Designing a minibinder against transcription elongation factor GreB

The binder covers a surface of GreB made largely of loops and the start of a helix, where exposed leucines lie among polar and charged side chains.

Target sequence: MSRYRPPRTAGTPLITPEGAARLRAELHELWHVRRPQVTQAVSEAAALGDRSENAEYIYGKKMLREIDSRVRFLRKRLENLKVVGERPADPNRVYFGAWVTLEDEDGEQARYRIVGPDELDLRNNQISIDSPLARALVGKELDAEVLVRTPAGEKLWFVVEIEYPPAP

Starting 72-residue minibinder: MSEKERAEAIMKKIALNMPFPGLDKESMKKVIELEDKVDEFESVEELKKEAEELGLGALAEQSIKEVEKELQ

Modelled complex:
Amino acid sequence: MSRYRPPRTAGTPLITPEGAARLRAELHELWHVRRPQVTQAVSEAAALGDRSENAEYIYGKKMLREIDSRVRFLRKRLENLKVVGERPADPNRVYFGAWVTLEDEDGEQARYRIVGPDELDLRNNQISIDSPLARALVGKELDAEVLVRTPAGEKLWFVVEIEYPPAP
Amino acid sequence: MSEKERAEAIMKKIALNMPFPGLDKESMKKVIELEDKVDEFESVEELKKEAEELGLGALAEQSIKEVEKELQ
């Protein structure tokens, strides 16, 4: 008898309040809206007979398996996640939830928020606490140095701002 | 796990492993471009080929290795 093991790639179990709300909304949508719709579509395909319904039936059953897999993951993940919304005791040091501004020797700036792995979003400047950059930043204070190697060479960056969003 | 599913897992790992997003804005744009294409890949080899064309070959190879290790 095979034993199911949870995926090892789930990551550090920390999330922001807004990230948790987003995962809960996804779970609600999948379970209460999407799954009933697909279940109904599969039932209708099965009732129509043998030819075109086989493709729609097979496709719908695949979608149900994918929905159920995602729902199981989200339920388990949300049980294990710690929602971190309060500001840290030492706001002058980089921790989870911080917006961190970095500046190089030429005055170029980059600004990122350290969030949970379930919230990684490069387009919106959110980096995972499990990422290489976040690992290099956690524990740093204002004016700390971070040495960055890029294809153009090594470049020195400084932590010039640490900001935590307001507590709810 | 299908080849398509493996490619998707590897793409998530590429985004995680990007060493300095925002500090190398050109590379970040290329990772985002690769991510936007992930649904088009039917195999790990297709993802790897596109990543190499974008200059992300080392990042992709690291991420492939890590996902393969995690699936053992």

At the outset, binder M18, M28, V31 and I32 gather around GreB L122, and binder D36 forms a salt bridge with GreB R123. All structures here are computer models, and the effects on binding are predicted from them, not measured. Each mutant is built from and compared with the template, the best design up to that point.

1. L16E, in the binder's first helix, gives a far better predicted binder. The leucine lay against GreB D130 and S131, a polar setting for a hydrocarbon. The glutamate contacts GreB L120, S128 and S131 and hydrogen-bonds to S128, while binder E5 and K12 pick up hydrogen bonds elsewhere. The improved polar fit seems to outweigh the nearby negative charge of GreB D130. This mutant becomes the template.

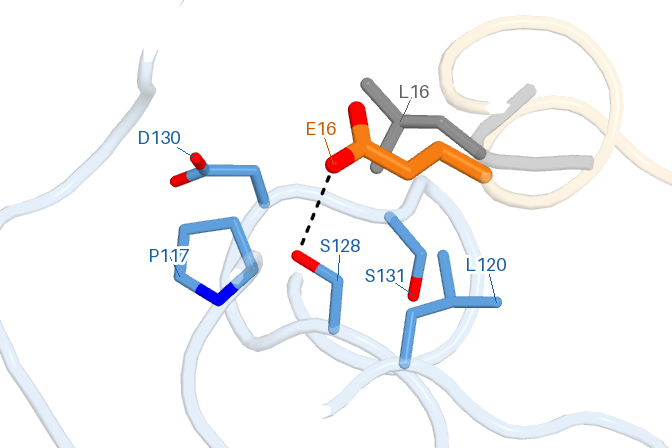
L16E near GreB L120, S128, D130 and S131, with the old side chain in gray, the new one in orange and target residues in blue. Each close-up shows one of several predicted models, with close polar atoms joined by dashes; the text counts only contacts that most of the models share.

2. K12Y in the first helix and F20E in the following loop are together predicted to be advantageous. Where the lysine rested on GreB P117, the tyrosine hydrogen-bonds to that residue's backbone and lies against Y4, P6, P7 and L120. Binder position 20 leaves GreB Y112 and L133 for T150, W157 and a salt bridge with K155. The binder shifts, and either replacement could be responsible for the gain. Both are carried forward.

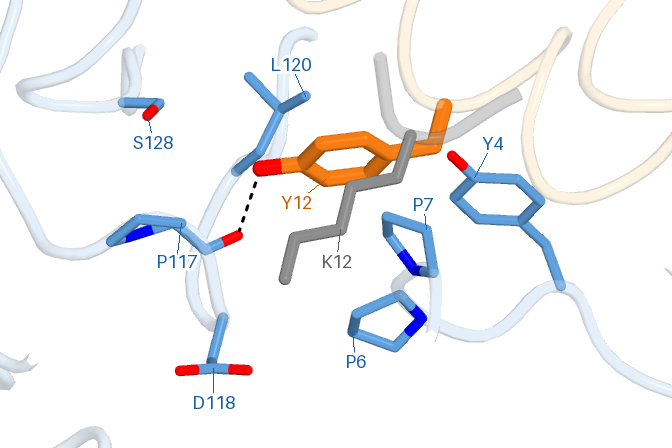
K12Y with GreB Y4, P6, P7, P117 and L120.

3. Combining E8K, Y12K and P21F is predicted to be very damaging. Binder position 8 has no lasting contact in either form. The lysine at 12 keeps the hydrogen bond to GreB P117 but lacks the ring's broad packing. The loop proline had fitted against GreB Y112, I127 and L133, with a backbone hydrogen bond to Y112; phenylalanine meets P151 instead as the binder moves. Either loss could matter, and the template stands.

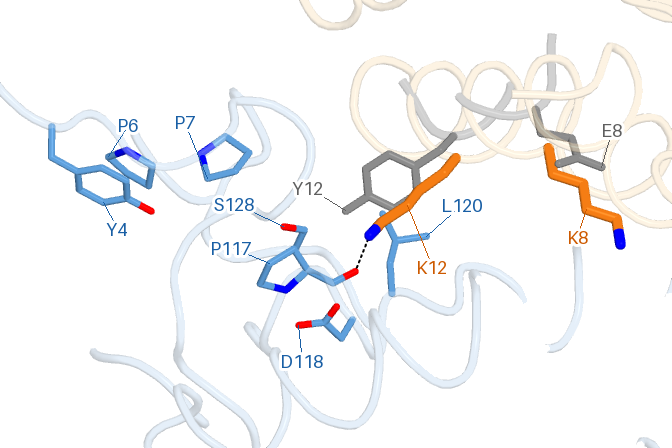
Y12K and E8K with GreB Y4, P6, P7, P117 and L120.

4. M18F in the loop and M28Q in the second helix are predicted to be tolerated, without a gain. Phenylalanine sits more fully on GreB L122 than methionine did, and glutamine hydrogen-bonds to the L122 backbone and to GreB N125. However, the binder repositions, and its E16 and E20 lose their bonds to GreB S128 and K155. Gains and losses may cancel, and the template is unchanged.

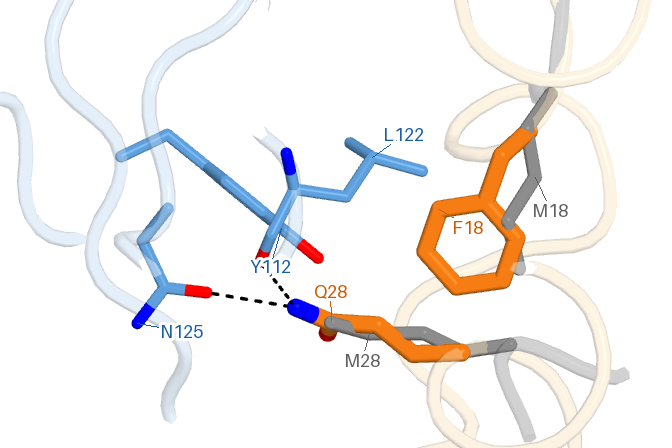
M28Q and M18F with GreB Y112, L122 and N125.

5. Y12V yields a poorer predicted binder. Valine reaches only GreB P7, giving up the tyrosine's contacts with Y4, P6 and L120 and its hydrogen bond to the P117 backbone. This lone replacement suggests that a short, branched side chain cannot span the site as a hydroxyl-tipped ring does. The tyrosine stays.

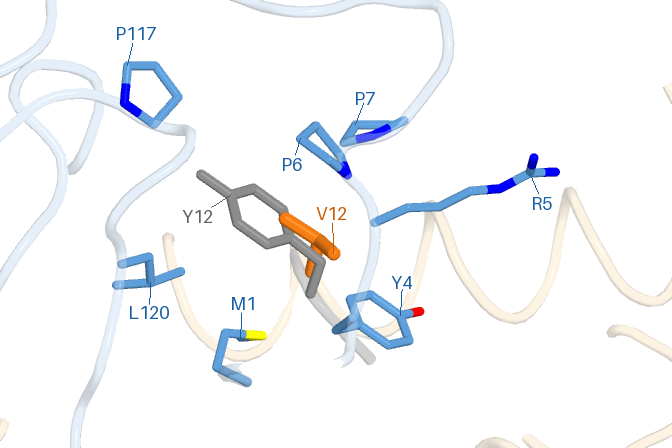
Y12V with GreB Y4, P6, P7, P117 and L120.

6. On its own, M28Q is predicted to be tolerated. Nonpolar contact with GreB L122 gives way to a hydrogen bond to its backbone, while binder Y12 and E35 slip away from GreB P7 and Y4. The exchange appears about even, and the template is kept.

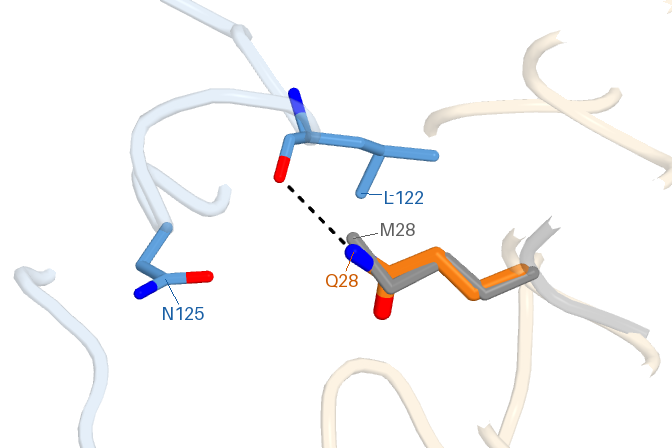
M28Q beside GreB L122 and N125.

7. A9E, in the first helix, leaves predicted binding about the same. The alanine had no consistent partner, whereas glutamate reaches GreB P7 and R8 and hydrogen-bonds to the R8 backbone. Contacts so near the target's N-terminus may be worth little if that segment is mobile. The replacement is not adopted.

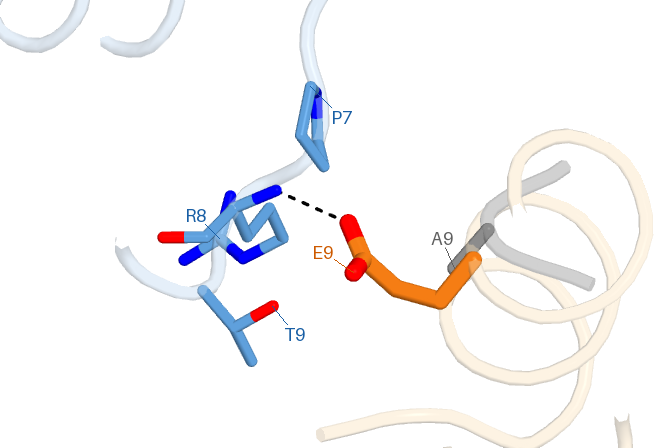
A9E beside GreB P7, R8 and T9.

8. The mutant carrying L23F, M28Q and S43T is a better predicted binder. In the binder's loop, leucine reached only GreB A110 and W157; the larger, flat phenylalanine also covers strand residues L102, E103, D104 and Q109. Binder Q28 again bonds to the GreB L122 backbone, and position 43 stays off the interface. Wider packing is a plausible explanation, since M28Q alone was neutral, but L23F is not tested separately. All three replacements enter the template.

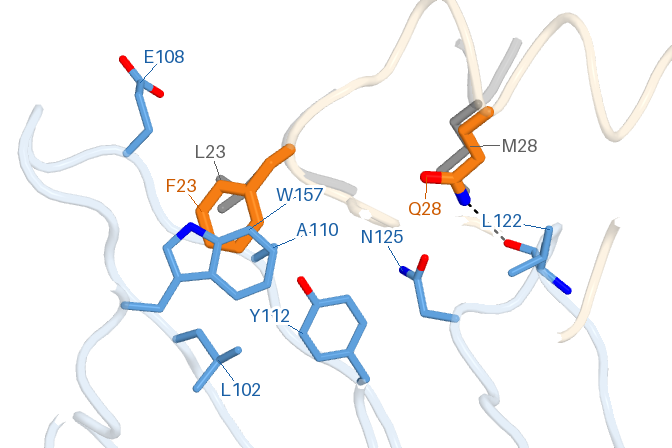
L23F and M28Q with GreB L102, A110, L122 and W157.

9. E20L with Q28N is predicted to be damaging. The glutamate offered a hydrogen bond to GreB T150 and a salt bridge to K155; leucine can form neither and only grazes Y112, V148 and T150. Asparagine, one carbon shorter than glutamine, loses the bond to the GreB L122 backbone. Lost polarity and lost reach may both contribute, and neither replacement is kept.

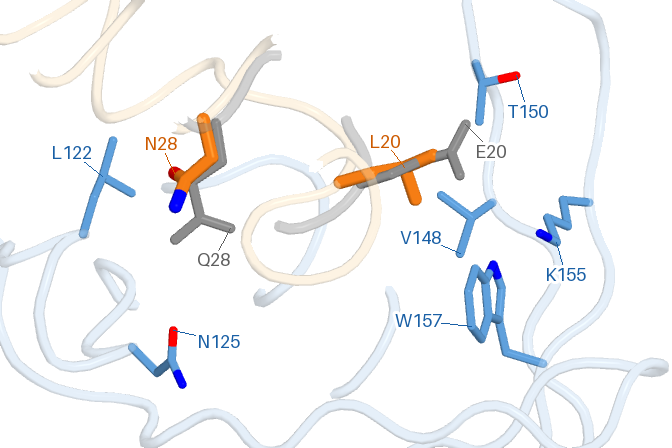
E20L and Q28N with GreB L122, V148, T150 and K155.

10. N17G, at the end of the first helix, produces a far poorer predicted binder. Both residues merely brush GreB P132, so direct contacts do not explain the result. Nearby, binder P19 loses GreB P151, and binder E20 loses its K155 salt bridge and W157 contact. Glycine's flexibility may loosen the helix end that positions the loop. The template retains asparagine.

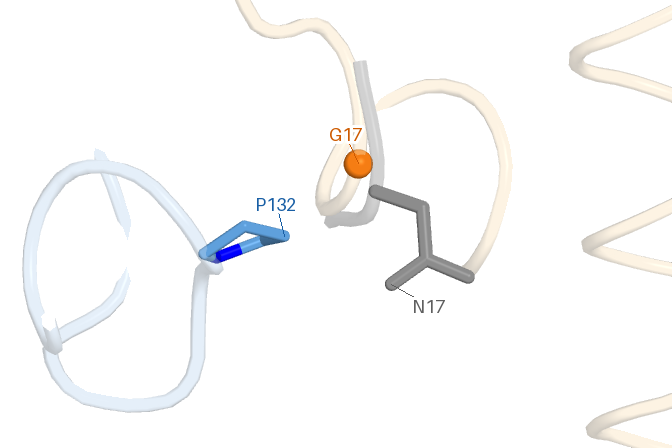
N17G beside GreB P132.

11. Together, A9E, A15L and F23G are predicted to be damaging. In the first helix, the glutamate bonds to the GreB R8 backbone and the leucine settles on GreB L120 and L122. Glycine, however, vacates the strand surface that phenylalanine covered, and binder E16 and P21 lose their hydrogen bonds. The added helix contacts apparently cannot make up for these losses, and the mutant is set aside.

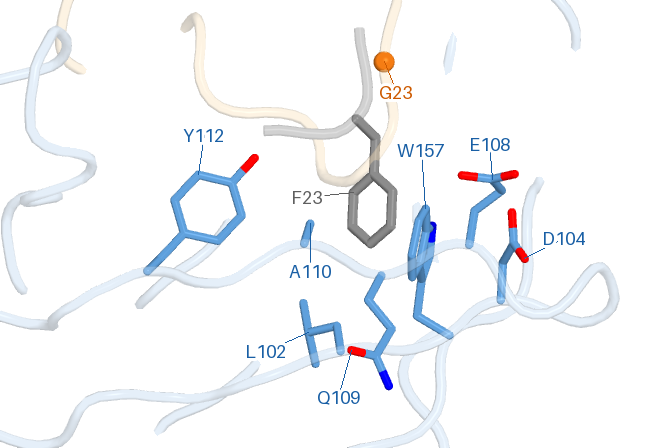
F23G with GreB L102, D104, Q109, A110 and W157.

12. E16D is predicted to be tolerated. The shorter acid still hydrogen-bonds to GreB S128 and touches S131, and it exchanges proximity to D130 for contact with L120. Either carboxylate seems able to serve this polar spot. With no clear gain, glutamate remains in the template.

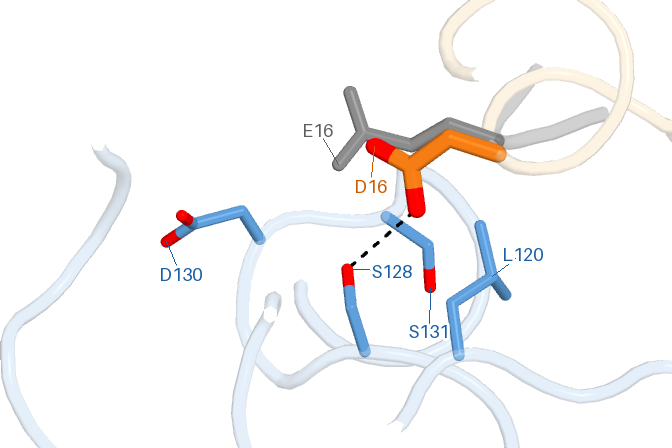
E16D with GreB L120, S128, D130 and S131.

13. E8K, M11W and I32R make a far poorer predicted binder. The mutant cannot be placed reliably on GreB, so its contacts are unknown. In the template, binder E8 and M11 have no stable partners, while I32 lies against GreB L122 and R123. An arginine there might disturb the packing and repel R123, but the three effects cannot be separated. None is carried forward.

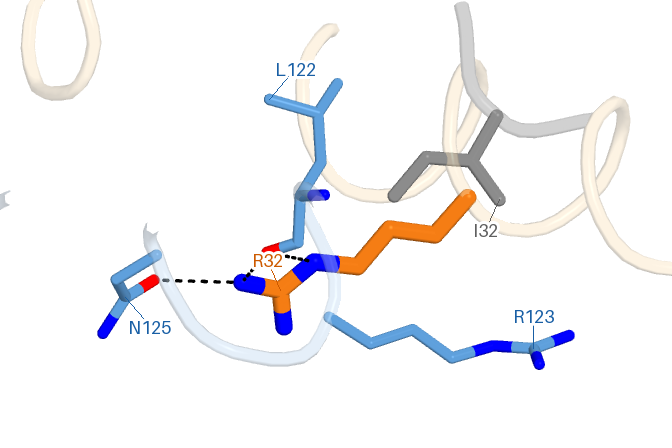
I32R with GreB L122, R123 and N125.

14. The replacement F23R is predicted to be damaging. Arginine keeps contact with GreB W157 and forms a salt bridge with D104, but leaves L102, E103, Q109 and A110. It also brings positive charge near GreB K155, whose salt bridge with binder E20 disappears. A new ion pair seems a poor trade for broad aromatic packing here, so phenylalanine stays.

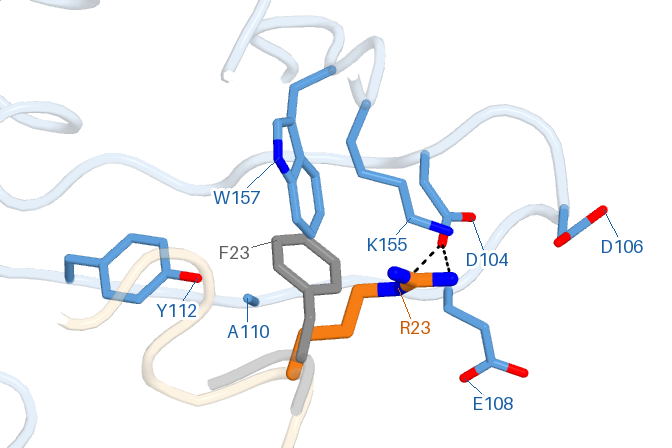
F23R with GreB D104, A110, K155 and W157.

15. Pairing P19L in the loop with E35F in the second helix is predicted to be severely damaging. Proline rested on GreB T150 and P151, whereas leucine only skims L133. Binder position 35 goes from a faint contact with GreB S2 to none that persists. The binder shifts, and its Y12 and E20 lose their bonds to GreB P117 and K155. Proline may be needed to shape the loop, though its role is not isolated. The template holds.

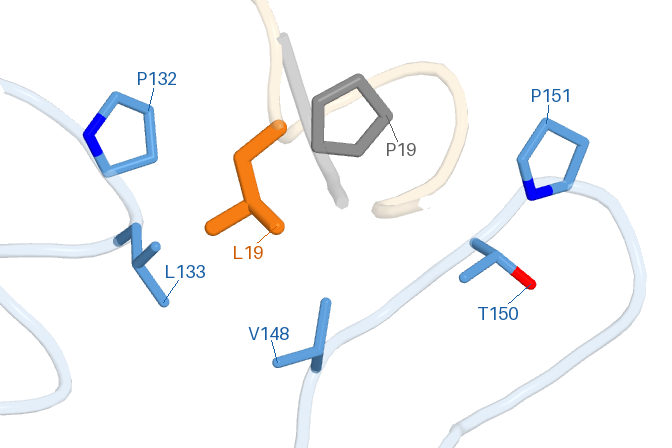
P19L with GreB L133, T150 and P151.

16. A far poorer predicted binder results from Y12M with P19T. Methionine lies against GreB R5 and R8, away from the tyrosine's site at P7, P117 and L120. Threonine bonds to the GreB L133 backbone in place of the proline's packing on T150 and P151. In the displaced binder, E16 gains a salt bridge with GreB R8, but the links to GreB S128 and K155 break. The new bonds apparently do not replace the old fit, and both replacements are dropped.

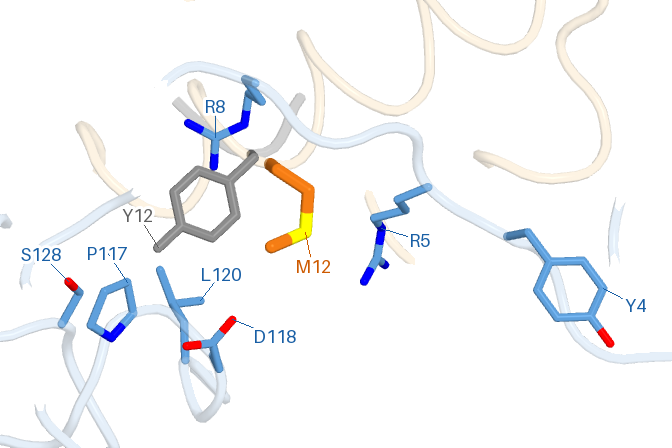
Y12M with GreB R5, R8, P117 and L120.

17. E8R plus M18F is predicted to be damaging. Arginine, at a previously unengaged position, makes glancing contact with GreB Y4 and E66, and phenylalanine sits on GreB L122 as methionine did. Elsewhere, binder E5 approaches the like-charged GreB E66, and the binder loop loses its salt bridge to GreB K155 and packing on P151 and W157. The harm therefore looks indirect and cannot be pinned on either replacement. The template is unchanged.

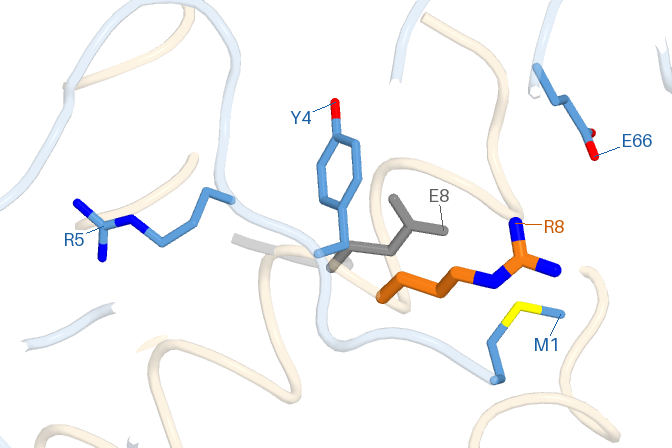
E8R with GreB Y4, R5 and E66.

18. With Y12K and P21Y, the mutant is a much poorer predicted binder. Lysine scarcely reaches GreB P117, losing the tyrosine's hydrogen bond and packing. The new ring at binder position 21 leaves GreB Y112 and L133 for P151, and the binder moves. The resemblance to mutant 3 suggests that a large ring fits badly in the proline's place, although both mutants also lack binder Y12. Neither replacement is retained.

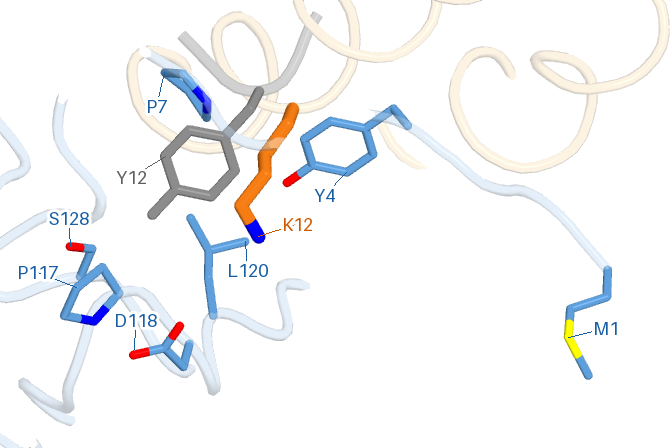
Y12K with GreB P7, P117 and L120.

The best design overall is mutant 8, a far better predicted binder than the start, with a confidently modelled interface. It carries K12Y, L16E, F20E, L23F, M28Q and S43T.

Final sequence: MSEKERAEAIMYKIAENMPEPGFDKESQKKVIELEDKVDEFETVEELKKEAEELGLGALAEQSIKEVEKELQ

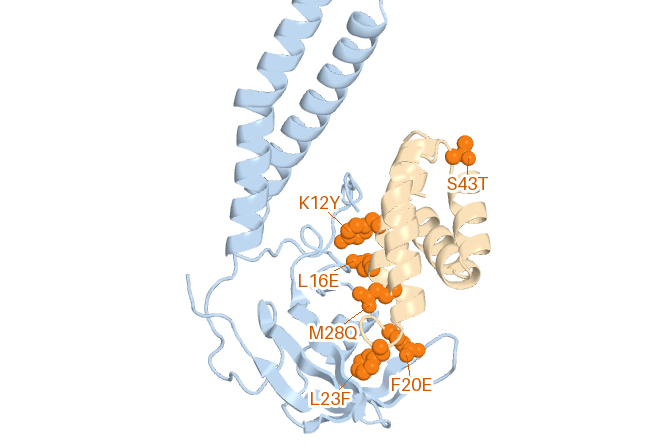
The final complex, with GreB in pale blue, the binder in pale orange and side chains that differ from the start as orange spheres.

On the binder's first helix, the predictions favor tyrosine at position 12, packing against GreB P7 and L120 while bonding to the P117 backbone. At binder position 16 they favor an acid, glutamate or aspartate, facing GreB S128. In the loop they favor phenylalanine at 23, spread over the target's strands around A110 and W157. They also support keeping binder E20 opposite GreB T150 and K155, flanked by prolines at 19 and 21, though that evidence comes from combined replacements.

Around GreB L122 and R123, the best design retains the binder's nonpolar M18, V31 and I32 and the salt bridge from D36, while position 28 accepts methionine or glutamine. The predictions argue against glycine at binder position 17, valine at 12 and arginine at 23, and against combinations that remove the ring at 12 or 23 or a loop proline. Extra peripheral contacts, such as those from A9E, bring no predicted benefit. What the models favor on this surface is a pair of aromatic anchors, well-placed acids and a binder loop that holds its shape.